# Mutating a minibinder against a DUF4387 domain-containing protein

The target is a DUF4387 domain-containing protein from Alphaproteobacteria.

Target sequence: MVEFKLINIEENVWVVRFEITFYGTDNQGKSFREIKENSMKFDSSFEILNKLPFVSKENVEINFLLWVDKISPEKLVPLPHDYYSENVRYGEESVEVLEVYQN

Starting binder sequence: SEEARERLEELVAMKEELQEALDTGKVRTTRPFRKKIARKILDQAGKDLEEIAEKPSPEAEIQARQLLNIAKTQLFQ

A model of the two together, with the target as the first chain:
Amino acid sequence: MVEFKLINIEENVWVVRFEITFYGTDNQGKSFREIKENSMKFDSSFEILNKLPFVSKENVEINFLLWVDKISPEKLVPLPHDYYSENVRYGEESVEVLEVYQN
Amino acid sequence: SEEARERLEELVAMKEELQEALDTGKVRTTRPFRKKIARKILDQAGKDLEEIAEKPSPEAEIQARQLLNIAKTQLFQ
Repeated sequence: MVEFKLINIEENVWVVRFEITFYGTDNQGKSFREIKENSMKFDSSFEILNKLPFVSKENVEINFLLWVDKISPEKLVPLPHDYYSENVRYGEESVEVLEVYQN
Repeated sequence: SEEARERLEELVAMKEELQEALDTGKVRTTRPFRKKIARKILDQAGKDLEEIAEKPSPEAEIQARQLLNIAKTQLFQ
């Protein structure tokens, strides 16, 4: 008799929900500020999540922020074409973690 | 044991040294984001060290040491 097995193949996937603030000046020198929200998924193969011996919500947040420290903001959200001008700037302080949870 | 107490005291001293450096600005980095990360790490390490003091745990000691090393890197590398 063939036994049917339920196989749970779900990886340990963590989700970081965050917001990023874009700011800059237009050609007339006027400042602007825009906030966008996004989420990123991290599985067990993500090197940042492997820096600490135990994965927890706090370790995932710390690992995410360490990764943000090393990358460009456009990897966190897609930028509109009109924001690709030299007048758009990002600050590292513009990334705020809103929620960390495990799927 | 005496060895476990000495290890804990060493970790607490390291955390306090890094916290003082952060609070007084005697750090190498000028990047506010790295200081933000270090602040979060030191807060977590402080909680872990308090728990180790009440209930010793080799796993918690390993994590606390790693957190403190990461904070040091953020502030001085």

All structures and binding effects described here are computed predictions, not laboratory measurements.

## Design 1: R31S

R31, in a binder loop, forms salt bridges with target D69 and E92 and a hydrogen bond to the D69 backbone. What happens when it becomes serine?

Result: The design is predicted to bind more tightly and becomes the parent, the basis for further mutations. S31 makes no lasting contact, and binder F33 loses its packing against target E92, so the contacts do not explain the gain.

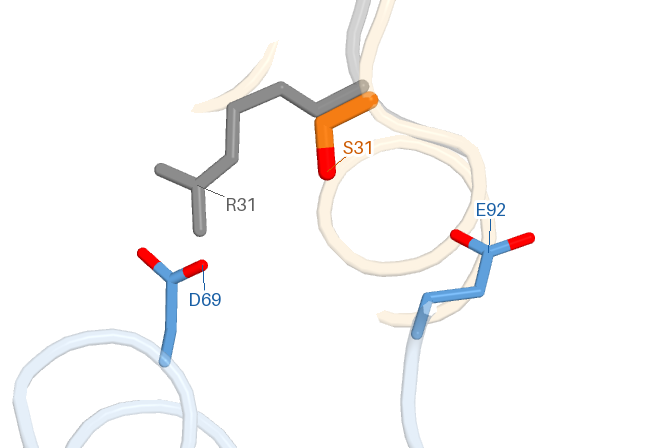
R31S beside target D69 and E92, with the old side chain in gray, the new one in orange and target residues in blue. These views use one predicted model apiece and draw its polar contacts as dashes; the text counts only contacts that most of the models share.

## Design 2: I41L

I41, on binder helix 2, rests against target I62. Can its isomer leucine take its place?

Result: Predicted binding is much weaker, so the parent keeps I41. Leucine still touches target I62, leaving no obvious explanation, though the fit may depend on where the side chain branches.

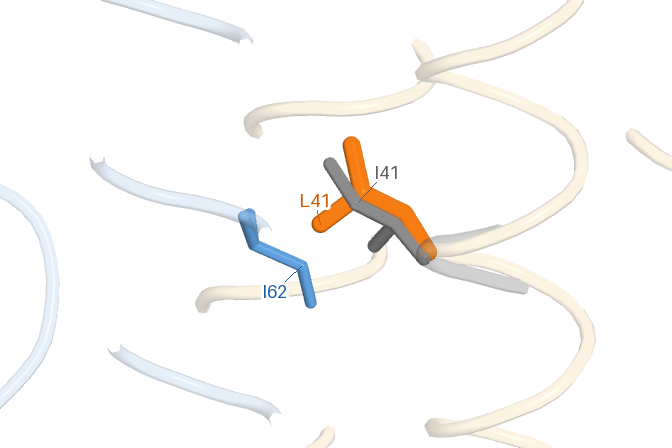
I41L beside target I62.

## Design 3: F33N

The ring of F33, on binder helix 2, lies against target L65, V68 and D69. How does a small, polar asparagine fare here?

Result: The mutation is computed to be unfavorable and is dropped. N33 packs against target E92 and hydrogen-bonds to it and to the E93 backbone. Binder S31 also bonds to target E92, and binder I37 reaches target D69. These additions probably cannot repay the loss of hydrophobic cover over target L65 and V68.

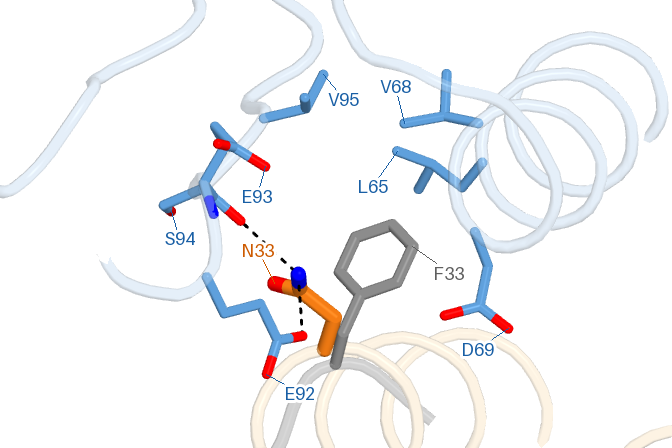
F33N with target L65, V68, D69 and E92 through V95.

## Design 4: I37L+Q66A+Q74L

Binder I37, on helix 2, contacts target L65 and L66. On helix 3, binder Q66 grazes target L52, while binder Q74 leans on target L66. What comes of leucines at 37 and 74 with alanine at 66?

Result: The combination is predicted to be beneficial and becomes the parent. Both leucines keep their predecessors' partners. Binder A66 meets target P53, binder E59 meets target F54, and binder I62 meets both, while binder K36 loses its links to target V95 and E96. Replacing glutamines with nonpolar residues plausibly suits this hydrophobic surface, but no single mutation can be credited.

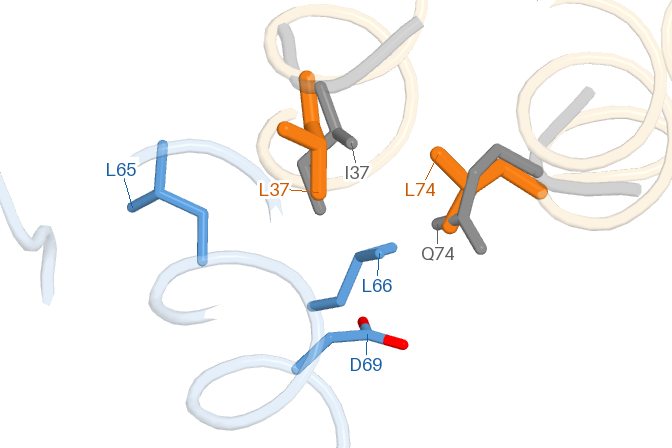
I37L and Q74L with target L65, L66 and D69.

## Design 5: L37F

Binder L37 sits against target L65 and L66. What does a larger, aromatic phenylalanine do?

Result: The change is predicted to be neutral, and L37 stays. F37 additionally reaches target I62, and binder F33 gains a backbone hydrogen bond to target E92. However, binder I41, Q63 and L67 lose their packing against target I62, F54 and L52, respectively. The gains and losses may cancel.

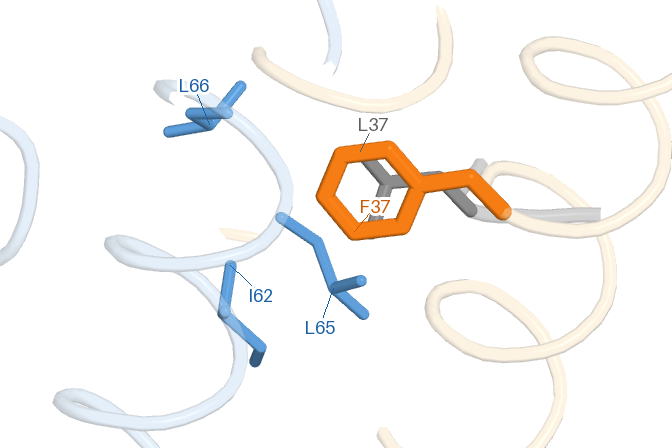
L37F with target I62, L65 and L66.

## Design 6: L37F+K40Y+A66E

Binder L37 touches target L65 and L66, and binder A66 touches target P53. K40, on binder helix 2, forms a salt bridge with target E61 and lies along target L65. What if 37 and 40 turn aromatic and 66 acidic?

Result: This design is computed to be highly unfavorable and is discarded. No reliable bound arrangement emerges, so its contacts cannot be read. Because L37F alone is predicted to be neutral, suspicion falls on removing the lysine's charge, placing glutamate by a nonpolar loop, or the combination.

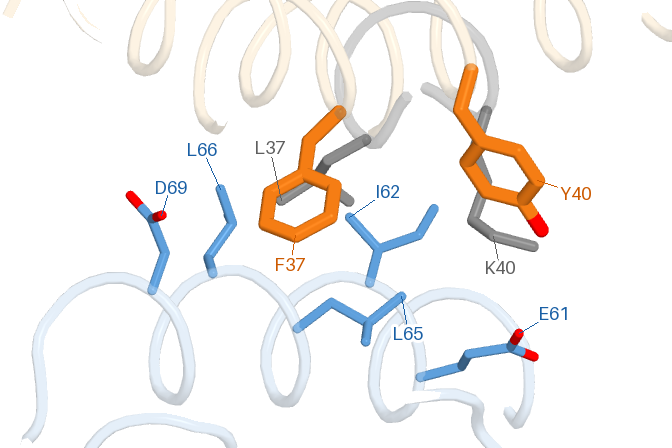
K40Y and L37F with target E61, I62, L65, L66 and D69.

## Design 7: Q63N

Q63, on binder helix 3, hydrogen-bonds to target N59 and packs against target F54. Does shortening it by one methylene group matter?

Result: The design is predicted to bind more weakly, and Q63 remains. Asparagine keeps both interactions, so the cause is unclear; a shorter side chain may make them with poorer geometry.

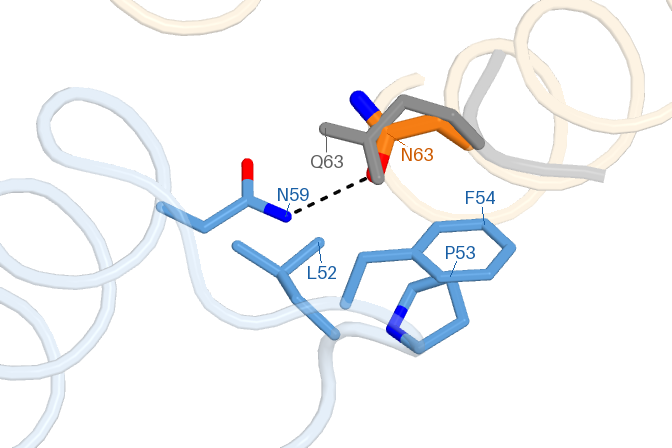
Q63N with target L52, P53, F54 and N59.

## Design 8: L67V

L67, on binder helix 3, presses against target L52. How does the smaller valine compare?

Result: Predicted binding is essentially unchanged, and the parent stands. V67 only brushes target L52 and I62, binder K40 leaves target L65, and binder D48 approaches the like-charged target E58. Close packing at 67 therefore seems dispensable.

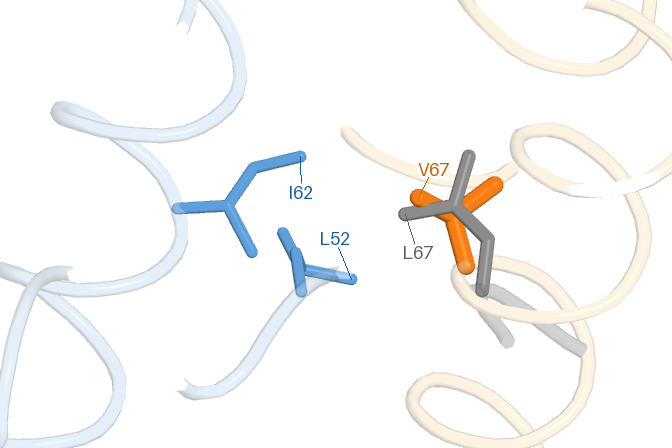
L67V with target L52 and I62.

## Design 9: A66V

Binder A66 sets its methyl group against P53 in a target loop. What follows from enlarging it to valine?

Result: The mutation is predicted to be strongly deleterious and is not kept. V66 contacts target L52 instead, while binder L67 and I70 lose that residue. Binder I62 also leaves target F54, although binder K40 gains target I62. Valine branches close to the backbone and may wedge helix 3 away from the loop.

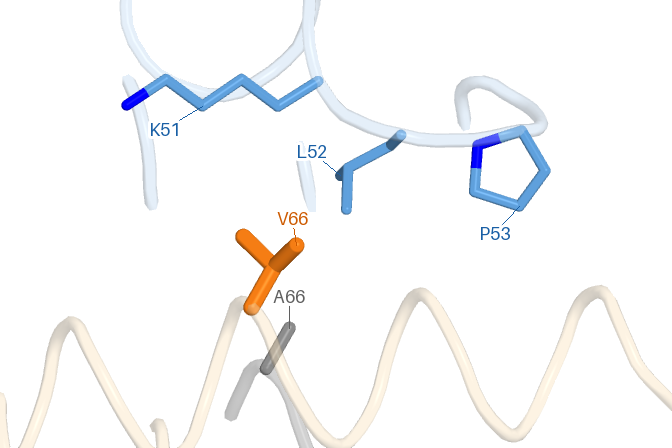
A66V with target K51, L52 and P53.

## Design 10: L37Y

Binder L37 covers the target's hydrophobic L65 and L66. How does tyrosine behave in its place?

Result: The design is predicted to bind far more weakly, so leucine stays. Y37 keeps target L65 and hydrogen-bonds to the backbone of target V95, but abandons target L66. Binder K40 also loses target L65. Since phenylalanine appears tolerated, the likely problem is the hydroxyl, which may steer the ring toward a polar partner.

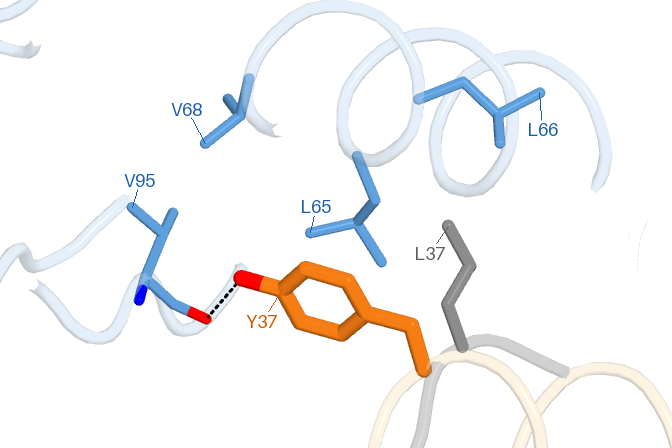
L37Y with target L65, L66, V68 and V95.

## Design 11: R34K+K40Q+L74I

On binder helix 2, R34 packs and forms a salt bridge with target D69, while K40 pairs with target E61 and touches target L65. Binder L74 contacts target L66. What do lysine, glutamine and isoleucine do at these respective positions?

Result: Together they are computed to be unfavorable, and none is retained. K34 and I74 preserve the earlier contacts, but Q40 offers only a hydrogen bond to target E61, and binder A66 leaves target P53. The missing salt bridge is a plausible cause, though it is not tested alone.

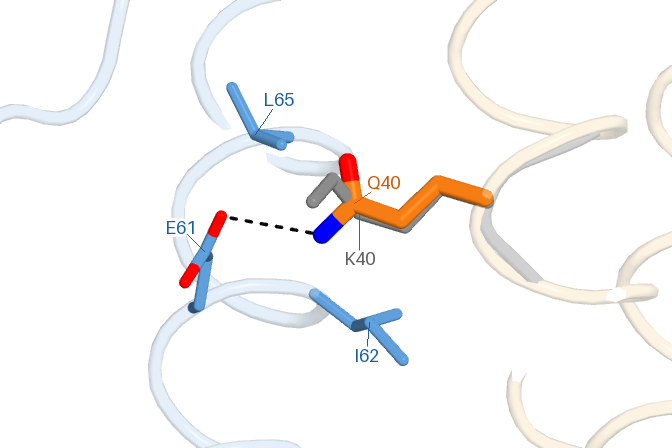
K40Q with target E61, I62 and L65.

## Design 12: L37Q+K40E+I41K

Along binder helix 2, L37 meets target L65 and L66, K40 meets target E61 and L65, and I41 meets target I62. What if 37 turns polar, 40 negative and 41 positive?

Result: Binding is predicted to be far weaker, and the parent is unchanged. The binder cannot be placed on the target with confidence. Burying polar groups against hydrophobic residues is probably costly, and binder E40 may repel target E61, but these effects cannot be separated.

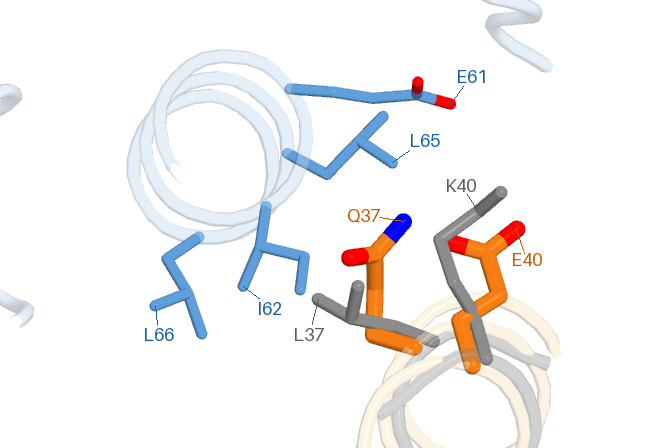
L37Q and K40E, laid onto the parent's pose, with target E61, I62, L65 and L66.

## Design 13: I62Y+Q63M+L67A

On binder helix 3, I62 contacts target P53 and F54, Q63 engages target F54 and N59, and L67 touches target L52. How do tyrosine, methionine and alanine perform in their places?

Result: The set is predicted to be deleterious and is left behind. Y62 finds no stable partner, M63 rests on target P53 without the hydrogen bond to target N59, and A67 hardly reaches target L52. Binder E59, A66 and I70 also lose their contacts with this loop, suggesting a general loosening of helix 3.

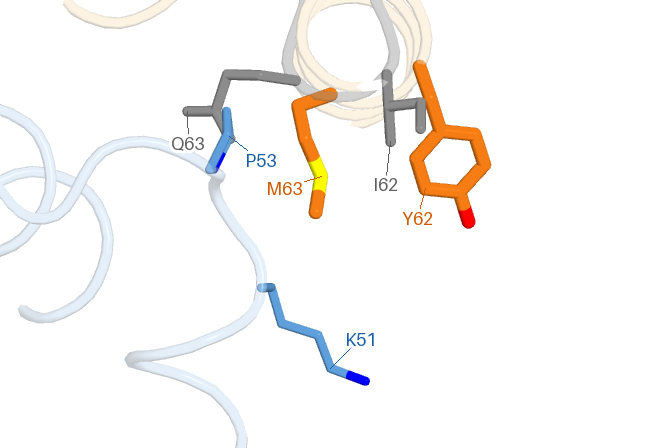
Q63M and I62Y with target K51 and P53, the old binder laid onto the new pose.

## Design 14: Q63Y

Binder Q63 spans target F54 and N59. What about tyrosine, which can also both pack and hydrogen-bond?

Result: Weaker binding is predicted, so glutamine is kept. Y63 bonds to target N59 and packs against target L52, P53 and N59. Yet it loses target F54, and binder E59 and I62 lose their hold on the loop. The bulky ring may gain contacts at its neighbors' expense.

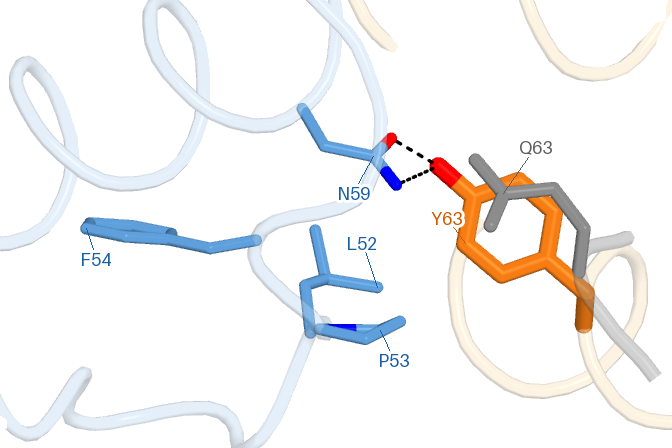
Q63Y with target L52, P53, F54 and N59.

## Design 15: Q63A

What if binder Q63, with its contacts to target F54 and N59, is trimmed to alanine?

Result: The truncation is computed to be unfavorable and is set aside. A63 merely skims target L52, and binder E59 and I62 again detach from the loop, while binder K40 and Q44 pick up target I62. With asparagine, tyrosine and alanine all falling short, glutamine seems to offer a suitable mix of reach, slimness and hydrogen bonding.

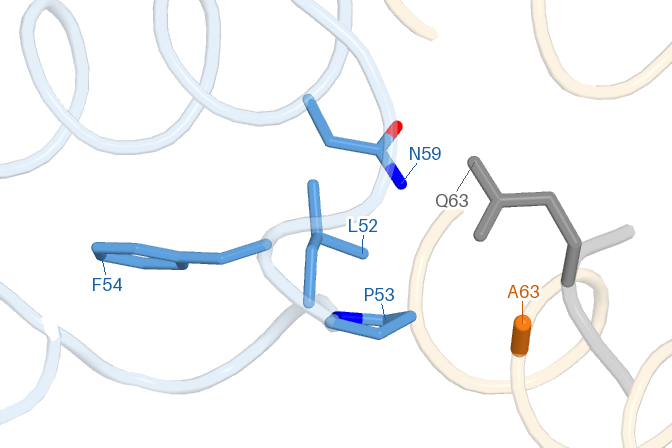
Q63A with target L52, P53, F54 and N59.

## Design 16: E59M

E59, on binder helix 3, lies against target F54. Does a nonpolar methionine make a difference?

Result: The mutation is predicted to be neutral and is not adopted. M59 makes only glancing contact with target F54, and binder I62 and A66 lose target F54 and P53, respectively. Perhaps in compensation, binder Q63 gains target P53 and binder F33 forms a backbone hydrogen bond to target E92.

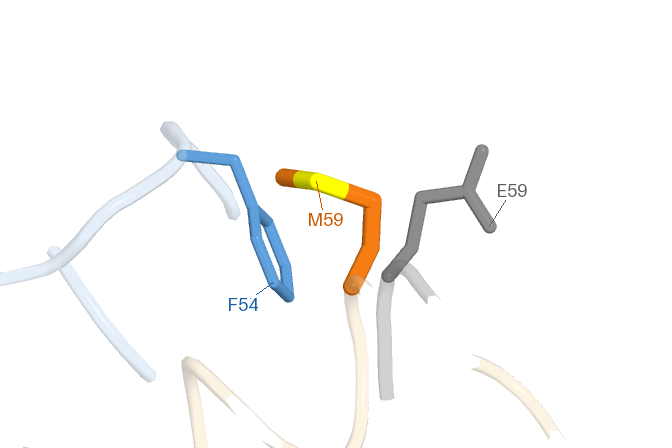
E59M beside target F54.

## Design 17: L37I+Q44I+E59L

On binder helix 2, L37 contacts target L65 and L66, and Q44 scarcely reaches target E58. Binder E59 touches target F54. What happens with isoleucines at 37 and 44 and leucine at 59?

Result: The design is predicted to bind more weakly, so the parent carries on. I44 packs against target E58 and I62, and L59 keeps target F54, but I37 loses target L66. Binder F33 gains target V95 and binder K36 regains target V95 and E96, while binder I62 and A66 lose target F54 and P53, respectively. The binder may be shifting away from that loop, though no one mutation can be blamed.

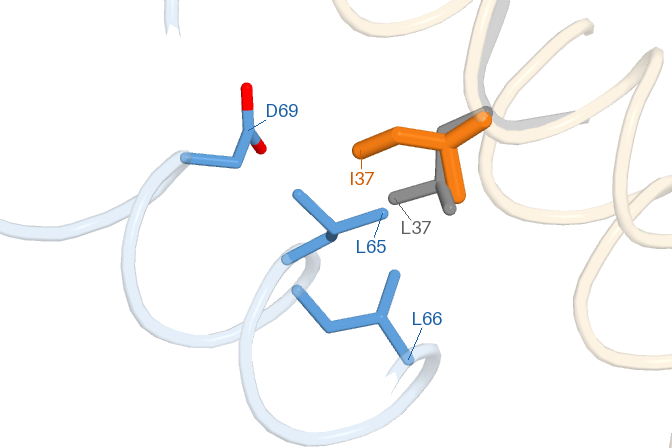
L37I with target L65, L66 and D69.

## Design 18: P32E

P32, at the start of binder helix 2, lightly brushes target E92. What does glutamate do there?

Result: The mutation is predicted to be beneficial and is carried forward. E32 makes a backbone hydrogen bond to target E92, while binder A66 loses target P53. Proline lacks a backbone NH, so the gain may come from supplying that donor rather than from the acidic side chain.

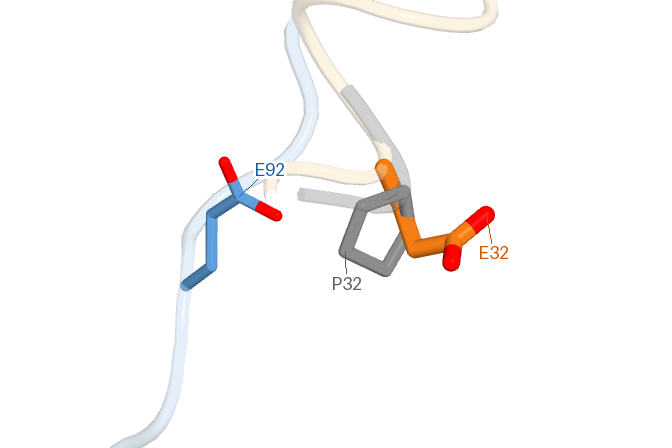
P32E beside target E92.

## R31S+P32E+I37L+Q66A+Q74L

The best design combines the mutations of designs 1, 4 and 18. It is predicted to bind far more tightly than the starting binder, with a confidently modelled interface.

Final binder sequence: SEEARERLEELVAMKEELQEALDTGKVRTTSEFRKKLARKILDQAGKDLEEIAEKPSPEAEIQARALLNIAKTLLFQ

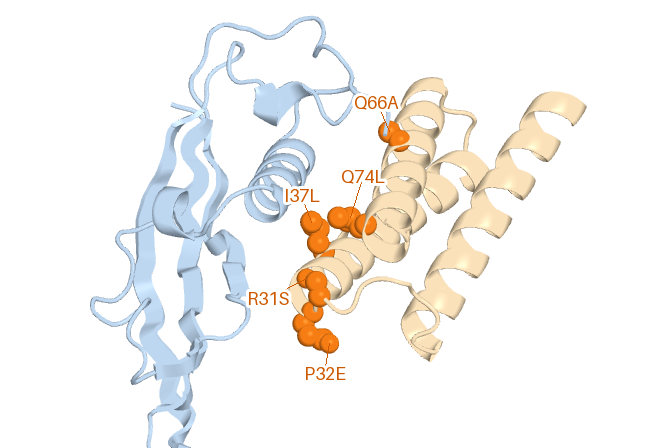
The final complex, with the target in pale blue, the binder in pale orange and side chains that differ from the start as orange spheres.

## What does this target want from a binder?

The predictions favor hydrophobic cover over target I62, L65, L66 and V68. Binder helix 2 supplies it with phenylalanine at 33, leucine or phenylalanine at 37, and isoleucine at 41. Alongside, positive residues at 34 and 40 pair with target D69 and E61. Near target E92, the favored binder residues are serine at 31 and glutamate at 32, the latter probably for its backbone NH.

On binder helix 3, the predictions favor glutamine at 63 for target N59 and F54, and alanine over valine at 66. Nonpolar binder residues at 62, 70 and 74 cover target L52, P53, F54 and L66, while positions 59 and 67 allow some variation.

The predictions argue against asparagine at 33, tyrosine at 37, leucine at 41, resizing Q63, and combinations that remove the positive charge at 40. They also favor preserving the fit of both helices over adding local contacts, which often come with losses elsewhere.